The starting design is an antibody Fv set against the helices of a tetratricopeptide repeat protein from Bacteroidota. All structures and binding outcomes here come from computation, and none has been measured.

Target: MGTKIQEYMASFDLSRAFRQFQKAEKAFNNDQTDSAVNHLEKGLNLVAKSIDHISNAVDDAFENAAGKFEKGNEELQKSIDAFADGNDESAERHYEKALDLFDEALELVE

Starting design: VH: QVQLQESGPELVKPGASVKISCKASGYDFILSYISWVKQSNGKSLEWIGIIKPYIGRTNYNQKFKGKATLTVDQASSTAYMQLNSLTSEDSAVYYCVRRVLIKKRVLYWGQGTTLTVSS VL: DIVLTQSPSSIYASLGERVTLTCKASQDIKNKLNWFQQKPGKSPKTLIYRASNLDDGVPSRFSGGGSGQDYSLTISSLEFEDIGIYYCLQTYKQPLTFGGGTRLEIK

Computed backbone of the complex, before any changes:
């Protein structure tokens, strides 16, 4: 009962987060770095909200996934910081690692 | 509910290419796995590859690298598979298979696209 | 690649009979096993996900069990509409792999 509601809210927030990441990629490909960072920050916050819901789910698969989402957000913050420092290569590397961690987290809840 | 509608049957000549579509409905398309499966002789099943719209990544069965190319169009909630350099061995029924992440963990199958490669 | 071995390859059973199909994986697949049915001339329909979870709308006479490397699908009372081929599919590791199928027929 409570688990289903938490899963629904996590799914909603994660869908929004990934849409923000796609907008960030588009903005970056158009040389709009400020817009890209703004979308990354929105995505990071949406992942953080989803972690709260995932951590409250009773399903063991979701509990294991929460740690992976959190590590993904740590890498995403490093990406944001690297963009602010003008280090695009490092920023892209941390972004890709964040996506890897998010993907691993989603596979755990399969 | 979740529905997958594949494009219609194809009759093509060897050496041609074909692009099969799979339109998905129900739940957000972005949080999905979309796989493609080849069924030969009405029984033998092989996984071709997977595309994950949420991260825009593909993974292919090594057997199908160079043969198949998977793409998605988020705006139309449609997955595509292009098959190149067709031979008679590519004649089969091709299914798209979707898993909606988190909310629904069940695999949903398209109706299948029959491909006949004939001279 | 993870190999799924289904047995038996064919079952001939009477209406109302209890039928059990097995699927053995070459390694632990952490219950990421799906069962689906393909009726003649039709597309596949998923019955079971994560080894034991019945999809909505699937008759309650179907059940899944097992863990680790050993999985089963049971039909508690065979009906005429159950004729078809049953496949297992693992989604634990890529490449995703299928069992060879079990053909179910009525005597």
């Amino acid at each position: 009962m409570g688990t289903k509601i938490q899963e629904y809210m996590a799914s909603f927030d994660l869908s929004r987060a990934f849409r923000q990441f796609q907008k960030a990629e588009k903005a970056f490909n158009n040389d709009q770095t400020d817009s890209a960072v703004n979308h990354l920050e929105k995505g990071l916050n949406l992942v953080a909200k989803s972690i709260d819901h995932i951590s409250n789910a009773v399903d063991d698969a979701f509990e294991n996934a929460a740690g992976k989402f959190e590590k993904g957000n740590e890498e995403l913050q490093k990406s944001i910081d690297a963009f602010a420092d003008g280090n695009d290569e490092s920023a892209e590397r941390h972004y890709e690692k964040a996506l890897d961690l998010f993907d691993e987290a989603l596979e755990l809840v399969e | 509910q979740v529905q997958l509608q594949e494009s219609g049957p194809e009759l093509v000549k060897p050496g041609a290419s074909v692009k099969i579509s799979c339109k998905a409905s129900g739940y957000d398309f972005i949080l999905s796995y979309i796989s493609w499966v080849k069924q030969s002789n009405g029984k033998s099943l092989e996984w071709i590859g997977i595309i994950k719209p949420y991260i825009g990544r593909t993974n292919y069965n090594q057997k199908f690298k160079g043969k198949a190319t998977l793409t998605v169009d988020q705006a139309s909630s449609t997955a595509y598979m292009q098959l190149n350099s067709l031979t008679s061995e590519d004649s089969a029924v091709y299914y798209c298979v979707r898993r909606v992440l988190i909310k629904k963990r069940v695999l949903y199958w398209g109706q299948g696209t029959t491909l006949t490669v004939s001279s | 690649d993870i190999v799924l071995t289904q047995s038996p390859s064919s079952i001939y059973a009477s209406l109302g009979e209890r039928v059990t199909l097995t699927c053995k994986a070459s390694q632990d697949i952490k219950n990421k096993l799906n069962w689906f049915q393909q009726k003649p001339g039709k597309s596949p329909k998923t019955l079971i996900y994560r080894a034991s979870n019945l999809d909505d709308g699937v008759p309650s006479r179907f059940s899944g069990g097992g863990s680790g490397q050993d999985y089963s699908l049971t039909i508690s009372s065979l009906e005429f509409e159950d004729i078809g081929i049953y496949y297992c599919l693992q989604t634990y590791k890529q490449p995703l792999t299928f069992g060879g199928g079990t053909r179910l027929e009525i005597k």

Numbering runs sequentially along each chain. Heavy-chain Ile30, Leu31 and Tyr54 gather around target Phe18, while heavy-chain Ile102 reaches target Leu106 and Phe62. Around this nonpolar patch, heavy-chain Lys52, Arg57, Arg99 and Arg105 pair with acidic target side chains. The light chain touches only target Glu107 and the terminal Glu110.

The first mutant combines heavy-chain Gly56Leu and Lys103Arg. Gly56 has no steady contact, and Lys103 lies against target Tyr8 and Ser11. The predicted effect is positive, and this mutant becomes the parent. Arg103 keeps the same partners, Leu56 grazes target Gln22, and target Glu110 gains heavy-chain Tyr33 as a neighbor while losing a hydrogen bond to light-chain Thr91. Either change could be responsible.

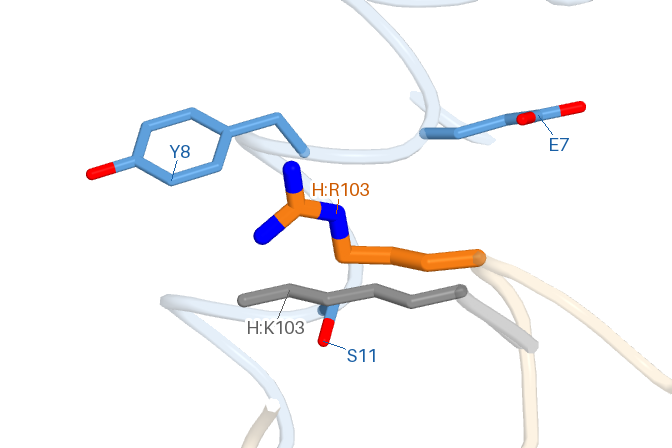
Heavy-chain Lys103Arg beside target Glu7, Tyr8 and Ser11, with the old side chain gray, the new one orange and target residues blue. The close-ups each come from a single predicted structure, whose polar contacts are dashed; only those that persist from model to model count as bonds in the text.

Heavy-chain Ile30Pro, Arg99Tyr and Arg105Ile come next. Ile30 rests on target Ser15, Phe18 and Arg19, while the arginines pair with target Glu110 and Asp59, respectively. Predicted binding is far weaker, with no reliable placement of the antibody. Removing two salt bridges while putting proline into a contact loop may all contribute.

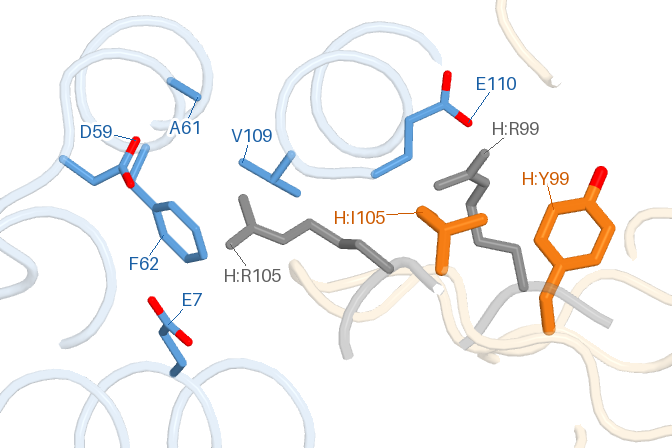
Heavy-chain Arg105Ile and Arg99Tyr near target Asp59, Val109 and Glu110.

Another mutant carries heavy-chain Arg57Asp, Leu101Met and Ile102His. Arg57 pairs with target Glu96 and Asp100, Leu101 touches target Leu106, and Ile102 sits among target Glu7, Ser11, Leu14, Leu106 and Val109. The combination is computed to be highly unfavorable, and its position is uncertain. Aspartate would face like charges, and histidine would bring polarity into a largely nonpolar site.

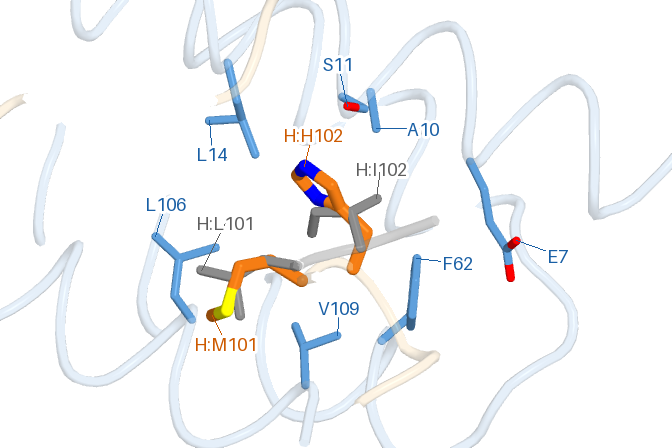
Heavy-chain Ile102His and Leu101Met, laid onto the parent's pose, near target Leu14, Leu106 and Val109.

Heavy-chain Asp28Trp and Leu31Ala alter CDR-H1, where Asp28 hydrogen-bonds to target Ser15 and Leu31 covers target Ser11, Leu14, Ser15 and Phe18. The pair is predicted to be strongly deleterious. No dependable pose emerges, plausibly because alanine leaves a gap and tryptophan crowds a small polar contact.

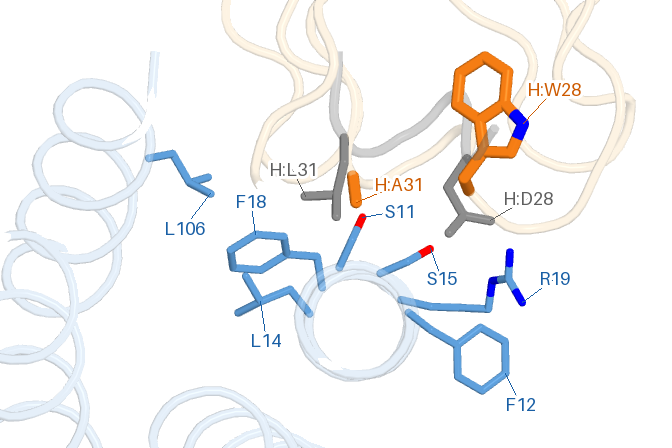
Heavy-chain Asp28Trp and Leu31Ala facing target Leu14, Ser15 and Phe18.

Heavy-chain Ile30Gln, on its own, replaces the side chain lying across target Ser15, Phe18 and Arg19. The predicted effect is sharply negative, and the complex cannot be modelled with confidence. A flexible amide probably makes a poor substitute for a compact hydrocarbon beside the phenyl ring.

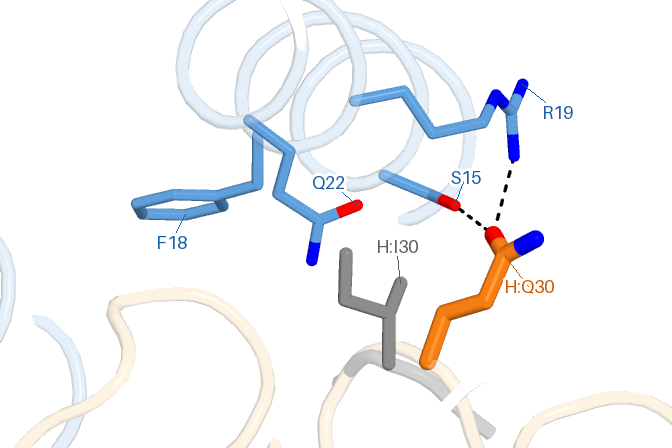
Heavy-chain Ile30Gln beside target Ser15, Phe18 and Arg19.

With heavy-chain Ile30Asp and Leu31Lys, both CDR-H1 residues touching target Phe18 become charged. Predicted binding is much weaker, and the pose is unresolved. Burying charges against this patch would mean stripping away their water with little in return.

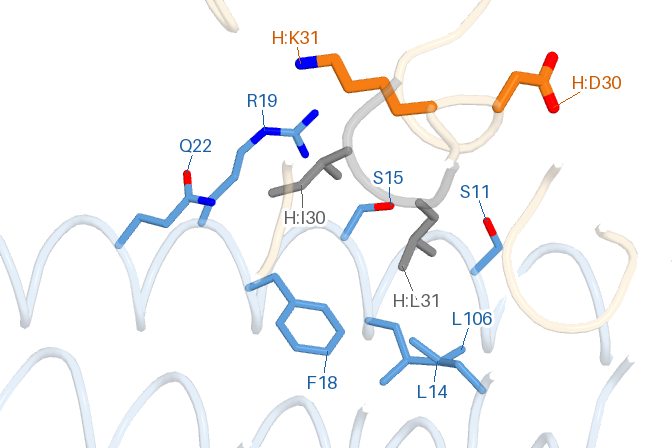
Heavy-chain Leu31Lys and Ile30Asp, laid onto the parent's pose, near target Leu14, Phe18 and Arg19.

Heavy-chain Asp28Asn and Ile30Leu roughly preserve the size of two residues that meet at target Ser15. The result is computed to be very unfavorable, with no trustworthy arrangement of the complex. Isoleucine's branching may matter as well as its hydrophobicity, although the lost aspartate charge could also be to blame.

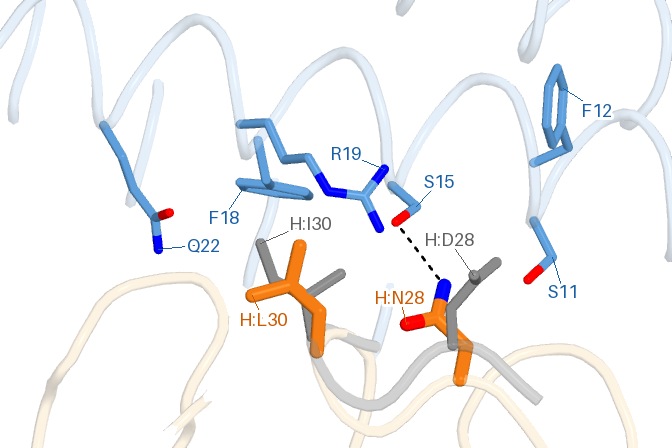
Heavy-chain Ile30Leu and Asp28Asn near target Ser15, Phe18 and Arg19.

Heavy-chain Ile30Ala shortens the contact with target Phe18, and the accompanying Leu56Met alters a residue that only brushes target Gln22. Together they are predicted to be highly deleterious, leaving the binding mode undefined. Given the glutamine result, lost packing at position 30 is the likelier cause.

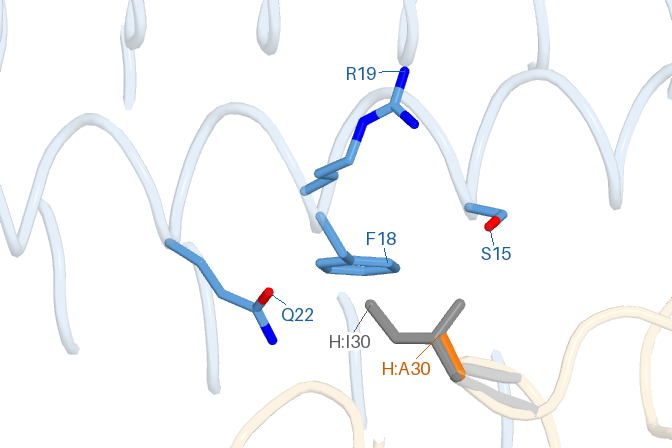
Heavy-chain Ile30Ala opposite target Ser15, Phe18 and Arg19.

Heavy-chain Leu101Gly removes the side chain resting on target Leu106. Predicted binding is far weaker. Glycine hardly reaches that leucine, and the interface shifts: heavy-chain Asp28 leaves target Ser15, while heavy-chain Tyr27 picks up target Phe12 and Arg19. Lost packing and a looser CDR-H3 are both plausible causes.

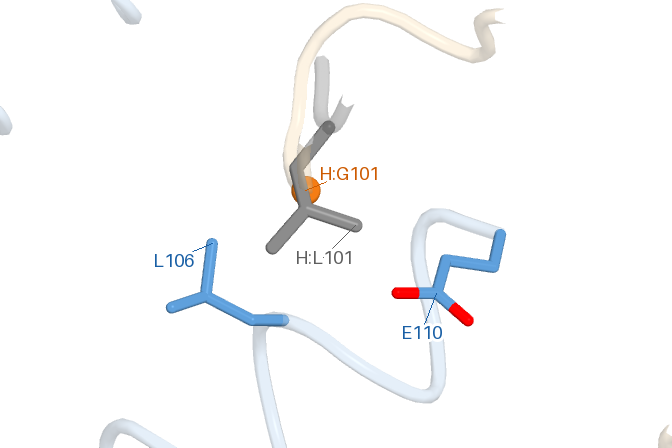
Heavy-chain Leu101Gly near target Leu106 and Glu110.

Heavy-chain Leu31Val trims one carbon from the residue spanning target Ser11, Leu14, Ser15 and Phe18. The predicted effect is strongly negative, and no convincing pose is found. Valine is still nonpolar but is shorter and branches nearer the backbone, which suggests that this site needs leucine's reach and shape.

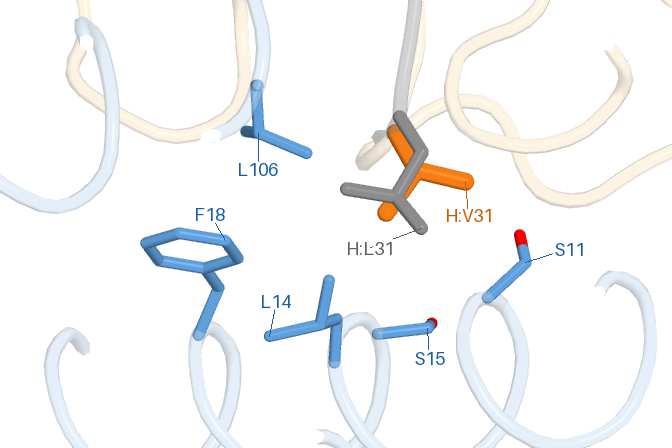
Heavy-chain Leu31Val facing target Ser11, Leu14 and Phe18.

Heavy-chain Arg105Tyr replaces a residue that pairs with target Asp59 and hydrogen-bonds to the backbone of target Val109. This is computed to be unfavorable. The tyrosine lies against target Glu110, which loses its contacts with heavy-chain Tyr33. The bulky ring may disturb that corner without making up for the arginine's polar bonds.

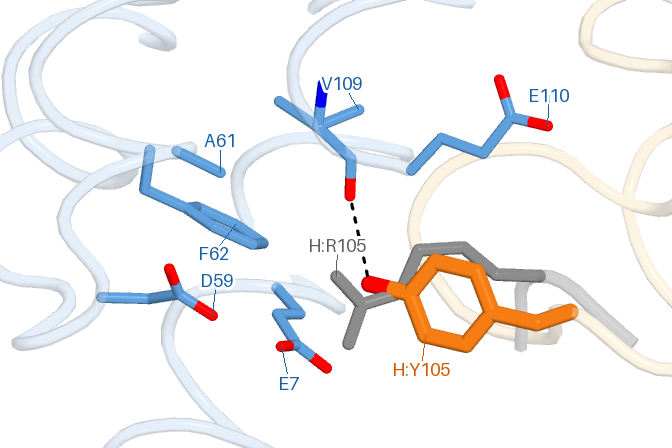
Heavy-chain Arg105Tyr near target Asp59, Val109 and Glu110.

Heavy-chain Arg99Lys swaps one basic group for another at the salt bridge to target Glu110. The change is predicted to be beneficial and is carried forward into the parent. Lysine keeps the bridge, and heavy-chain Lys52 gains packing against target Asp103. The smaller charged tip may fit more easily, though the contacts barely distinguish the two designs.

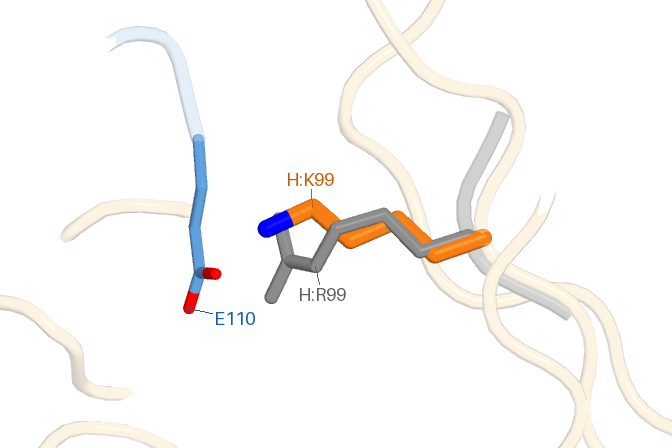
Heavy-chain Arg99Lys beside target Glu110.

Heavy-chain Leu101Tyr and Arg103Gly alter the contacts with target Leu106 and with target Tyr8 and Ser11, respectively. Predicted binding is weaker. Tyr101 keeps target Leu106 and adds Glu110, but Gly103 makes no lasting contact, and heavy-chain Ile102 slips off target Leu106. Losing the long side chain at 103 may be the main cost, though it is not tested alone.

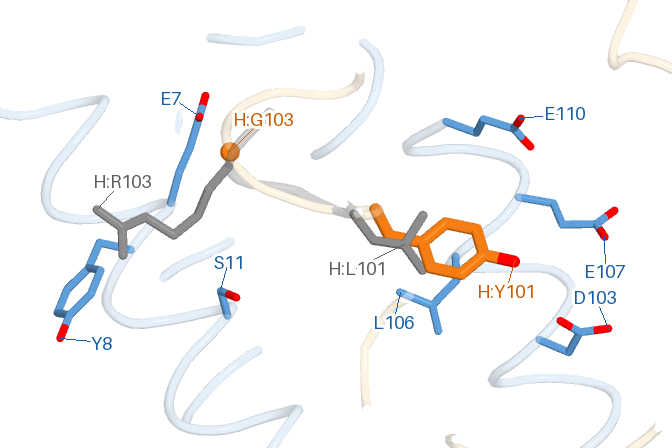
Heavy-chain Leu101Tyr and Arg103Gly near target Tyr8, Ser11, Leu106 and Glu110.

Heavy-chain Lys99Arg and Leu101Lys are joined by light-chain Leu96Tyr. Lys99 pairs with target Glu110, Leu101 touches target Leu106, and light-chain Leu96 has no steady target contact. The predicted effect is negative. Arg99 keeps the bridge, Lys101 hydrogen-bonds to the target backbone at Leu106 and Val109, and light-chain Tyr96 stays clear of the target. Undoing the lysine at 99 probably accounts for some of the loss.

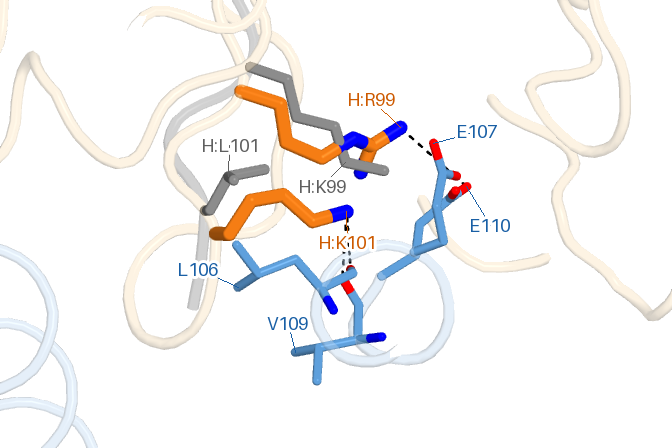
Heavy-chain Leu101Lys and Lys99Arg near target Leu106, Val109 and Glu110.

In heavy-chain Tyr33His, Lys52Leu and Arg105Gln, the outgoing tyrosine touches target Glu110, the lysine pairs with target Asp103 and Glu107, and the arginine meets target Asp59 and Phe62. The set is computed to be severely unfavorable, and the antibody has no well-defined position. Withdrawing two positive charges from so acidic a surface is a likely reason.

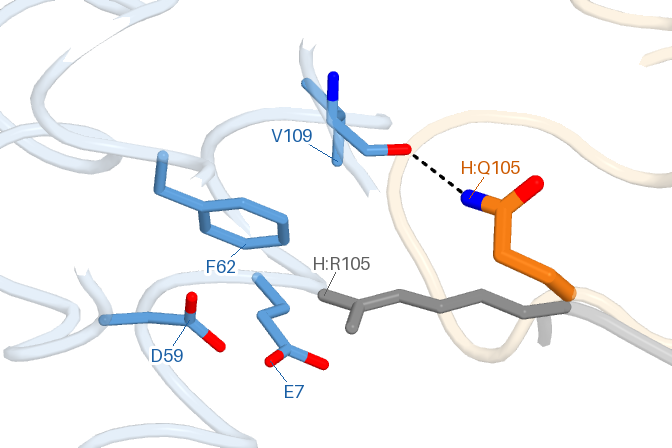
Heavy-chain Arg105Gln near target Asp59, Phe62 and Val109.

Heavy-chain Ile102Phe enlarges a residue that in this parent touches target Glu7, Ser11, Phe62 and Leu106. The change is predicted to be deleterious. The ring reaches target Leu14, Ile54 and Val109, but heavy-chain Lys52 and Ile55 lose their packing on target Asp103 and Leu99. Extra bulk here may tilt CDR-H2 away from its helix.

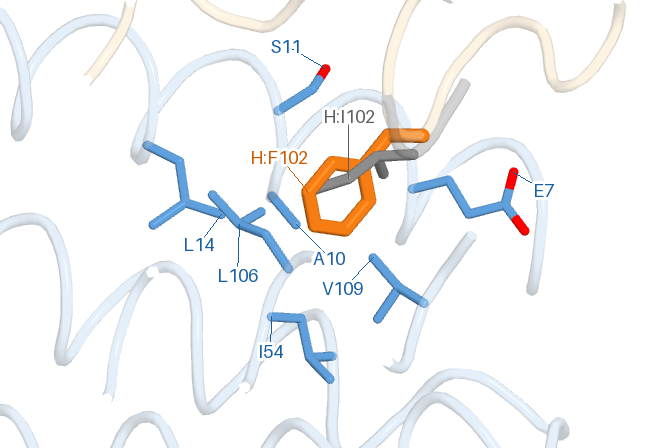
Heavy-chain Ile102Phe among target Leu14, Ile54, Leu106 and Val109.

Heavy-chain Tyr54His is paired with light-chain Arg50Gly. The tyrosine lies against target Phe18, Asp103 and Leu106 and hydrogen-bonds to Asp103, while the arginine just skims target Glu110. Predicted binding is much weaker. His54 keeps that hydrogen bond but no longer packs against Asp103, and its backbone bond to target Gln22 is gone. The smaller ring may fill the site poorly, though the lost light-chain charge could also matter.

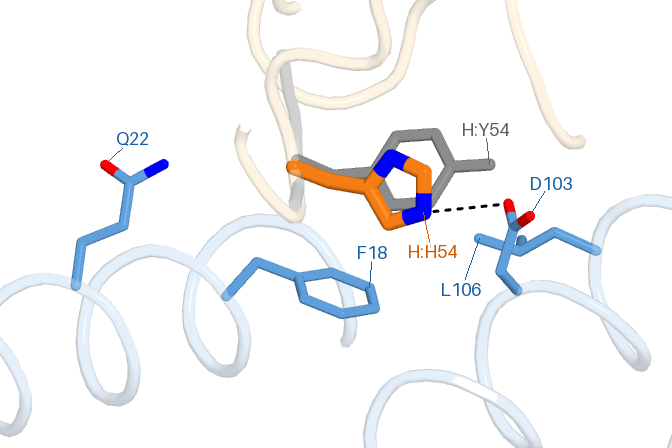
Heavy-chain Tyr54His near target Phe18, Asp103 and Leu106.

Heavy-chain Pro53Ile, Leu101Tyr and Arg105Pro are made together. Pro53 hydrogen-bonds through its backbone to target Gln22, Leu101 rests on target Leu106, and Arg105 meets target Asp59 and Phe62. The predicted effect is positive, and all three changes are kept. Ile53 retains the backbone bond, and heavy-chain Leu56 settles against target Gln22. Tyr101 keeps target Leu106 and adds packing and a hydrogen bond to Glu107, while Pro105 touches target Glu110. The added contacts and a stiffer CDR-H3 may outweigh the lost salt bridge, but the credit cannot be divided.

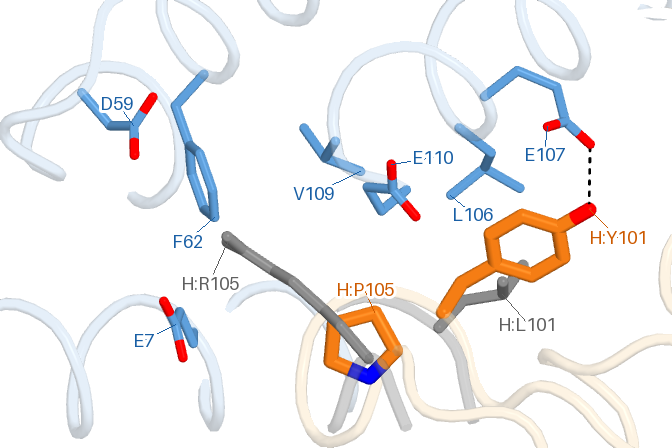
Heavy-chain Arg105Pro and Leu101Tyr near target Leu106, Glu107 and Glu110.

That mutant is the best of the run, with a confidently modelled interface and predicted binding far stronger than at the start. It carries heavy-chain Pro53Ile, Gly56Leu, Arg99Lys, Leu101Tyr, Lys103Arg and Arg105Pro.

Final design: VH: QVQLQESGPELVKPGASVKISCKASGYDFILSYISWVKQSNGKSLEWIGIIKIYILRTNYNQKFKGKATLTVDQASSTAYMQLNSLTSEDSAVYYCVRKVYIRKPVLYWGQGTTLTVSS VL: DIVLTQSPSSIYASLGERVTLTCKASQDIKNKLNWFQQKPGKSPKTLIYRASNLDDGVPSRFSGGGSGQDYSLTISSLEFEDIGIYYCLQTYKQPLTFGGGTRLEIK

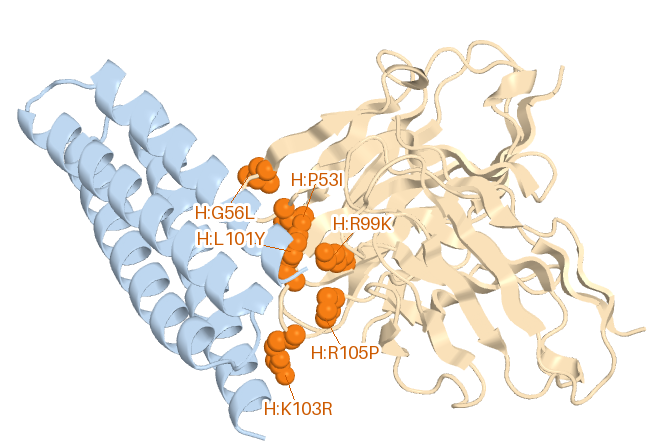
The final complex, with the target pale blue, the binder pale orange and the side chains that differ from the start as orange spheres.

The predictions favor closely fitted nonpolar side chains over target Leu14, Phe18 and Leu106. Heavy-chain Ile30 and Leu31 look especially demanding, since every mutant altering either loses a reliable pose. Heavy-chain position 102 prefers isoleucine to the larger phenylalanine, and position 101 needs enough side chain to cover target Leu106, as leucine or tyrosine provides. Evidence from combined changes also supports keeping heavy-chain Asp28 at target Ser15, Tyr54 beside target Phe18 and Asp103, and a long side chain such as Arg103 against target Tyr8.

Along the acidic edge, the predictions favor heavy-chain Lys52, Arg57 and Lys99 facing target Asp103, Glu96 and Glu110, respectively, whereas the salt bridge from heavy-chain position 105 can be given up in the right combination. They argue against polar or shortened side chains at target Phe18, glycine at the CDR-H3 contacts, negative charge facing the acidic helix, and bulk that gains local contacts while loosening those elsewhere.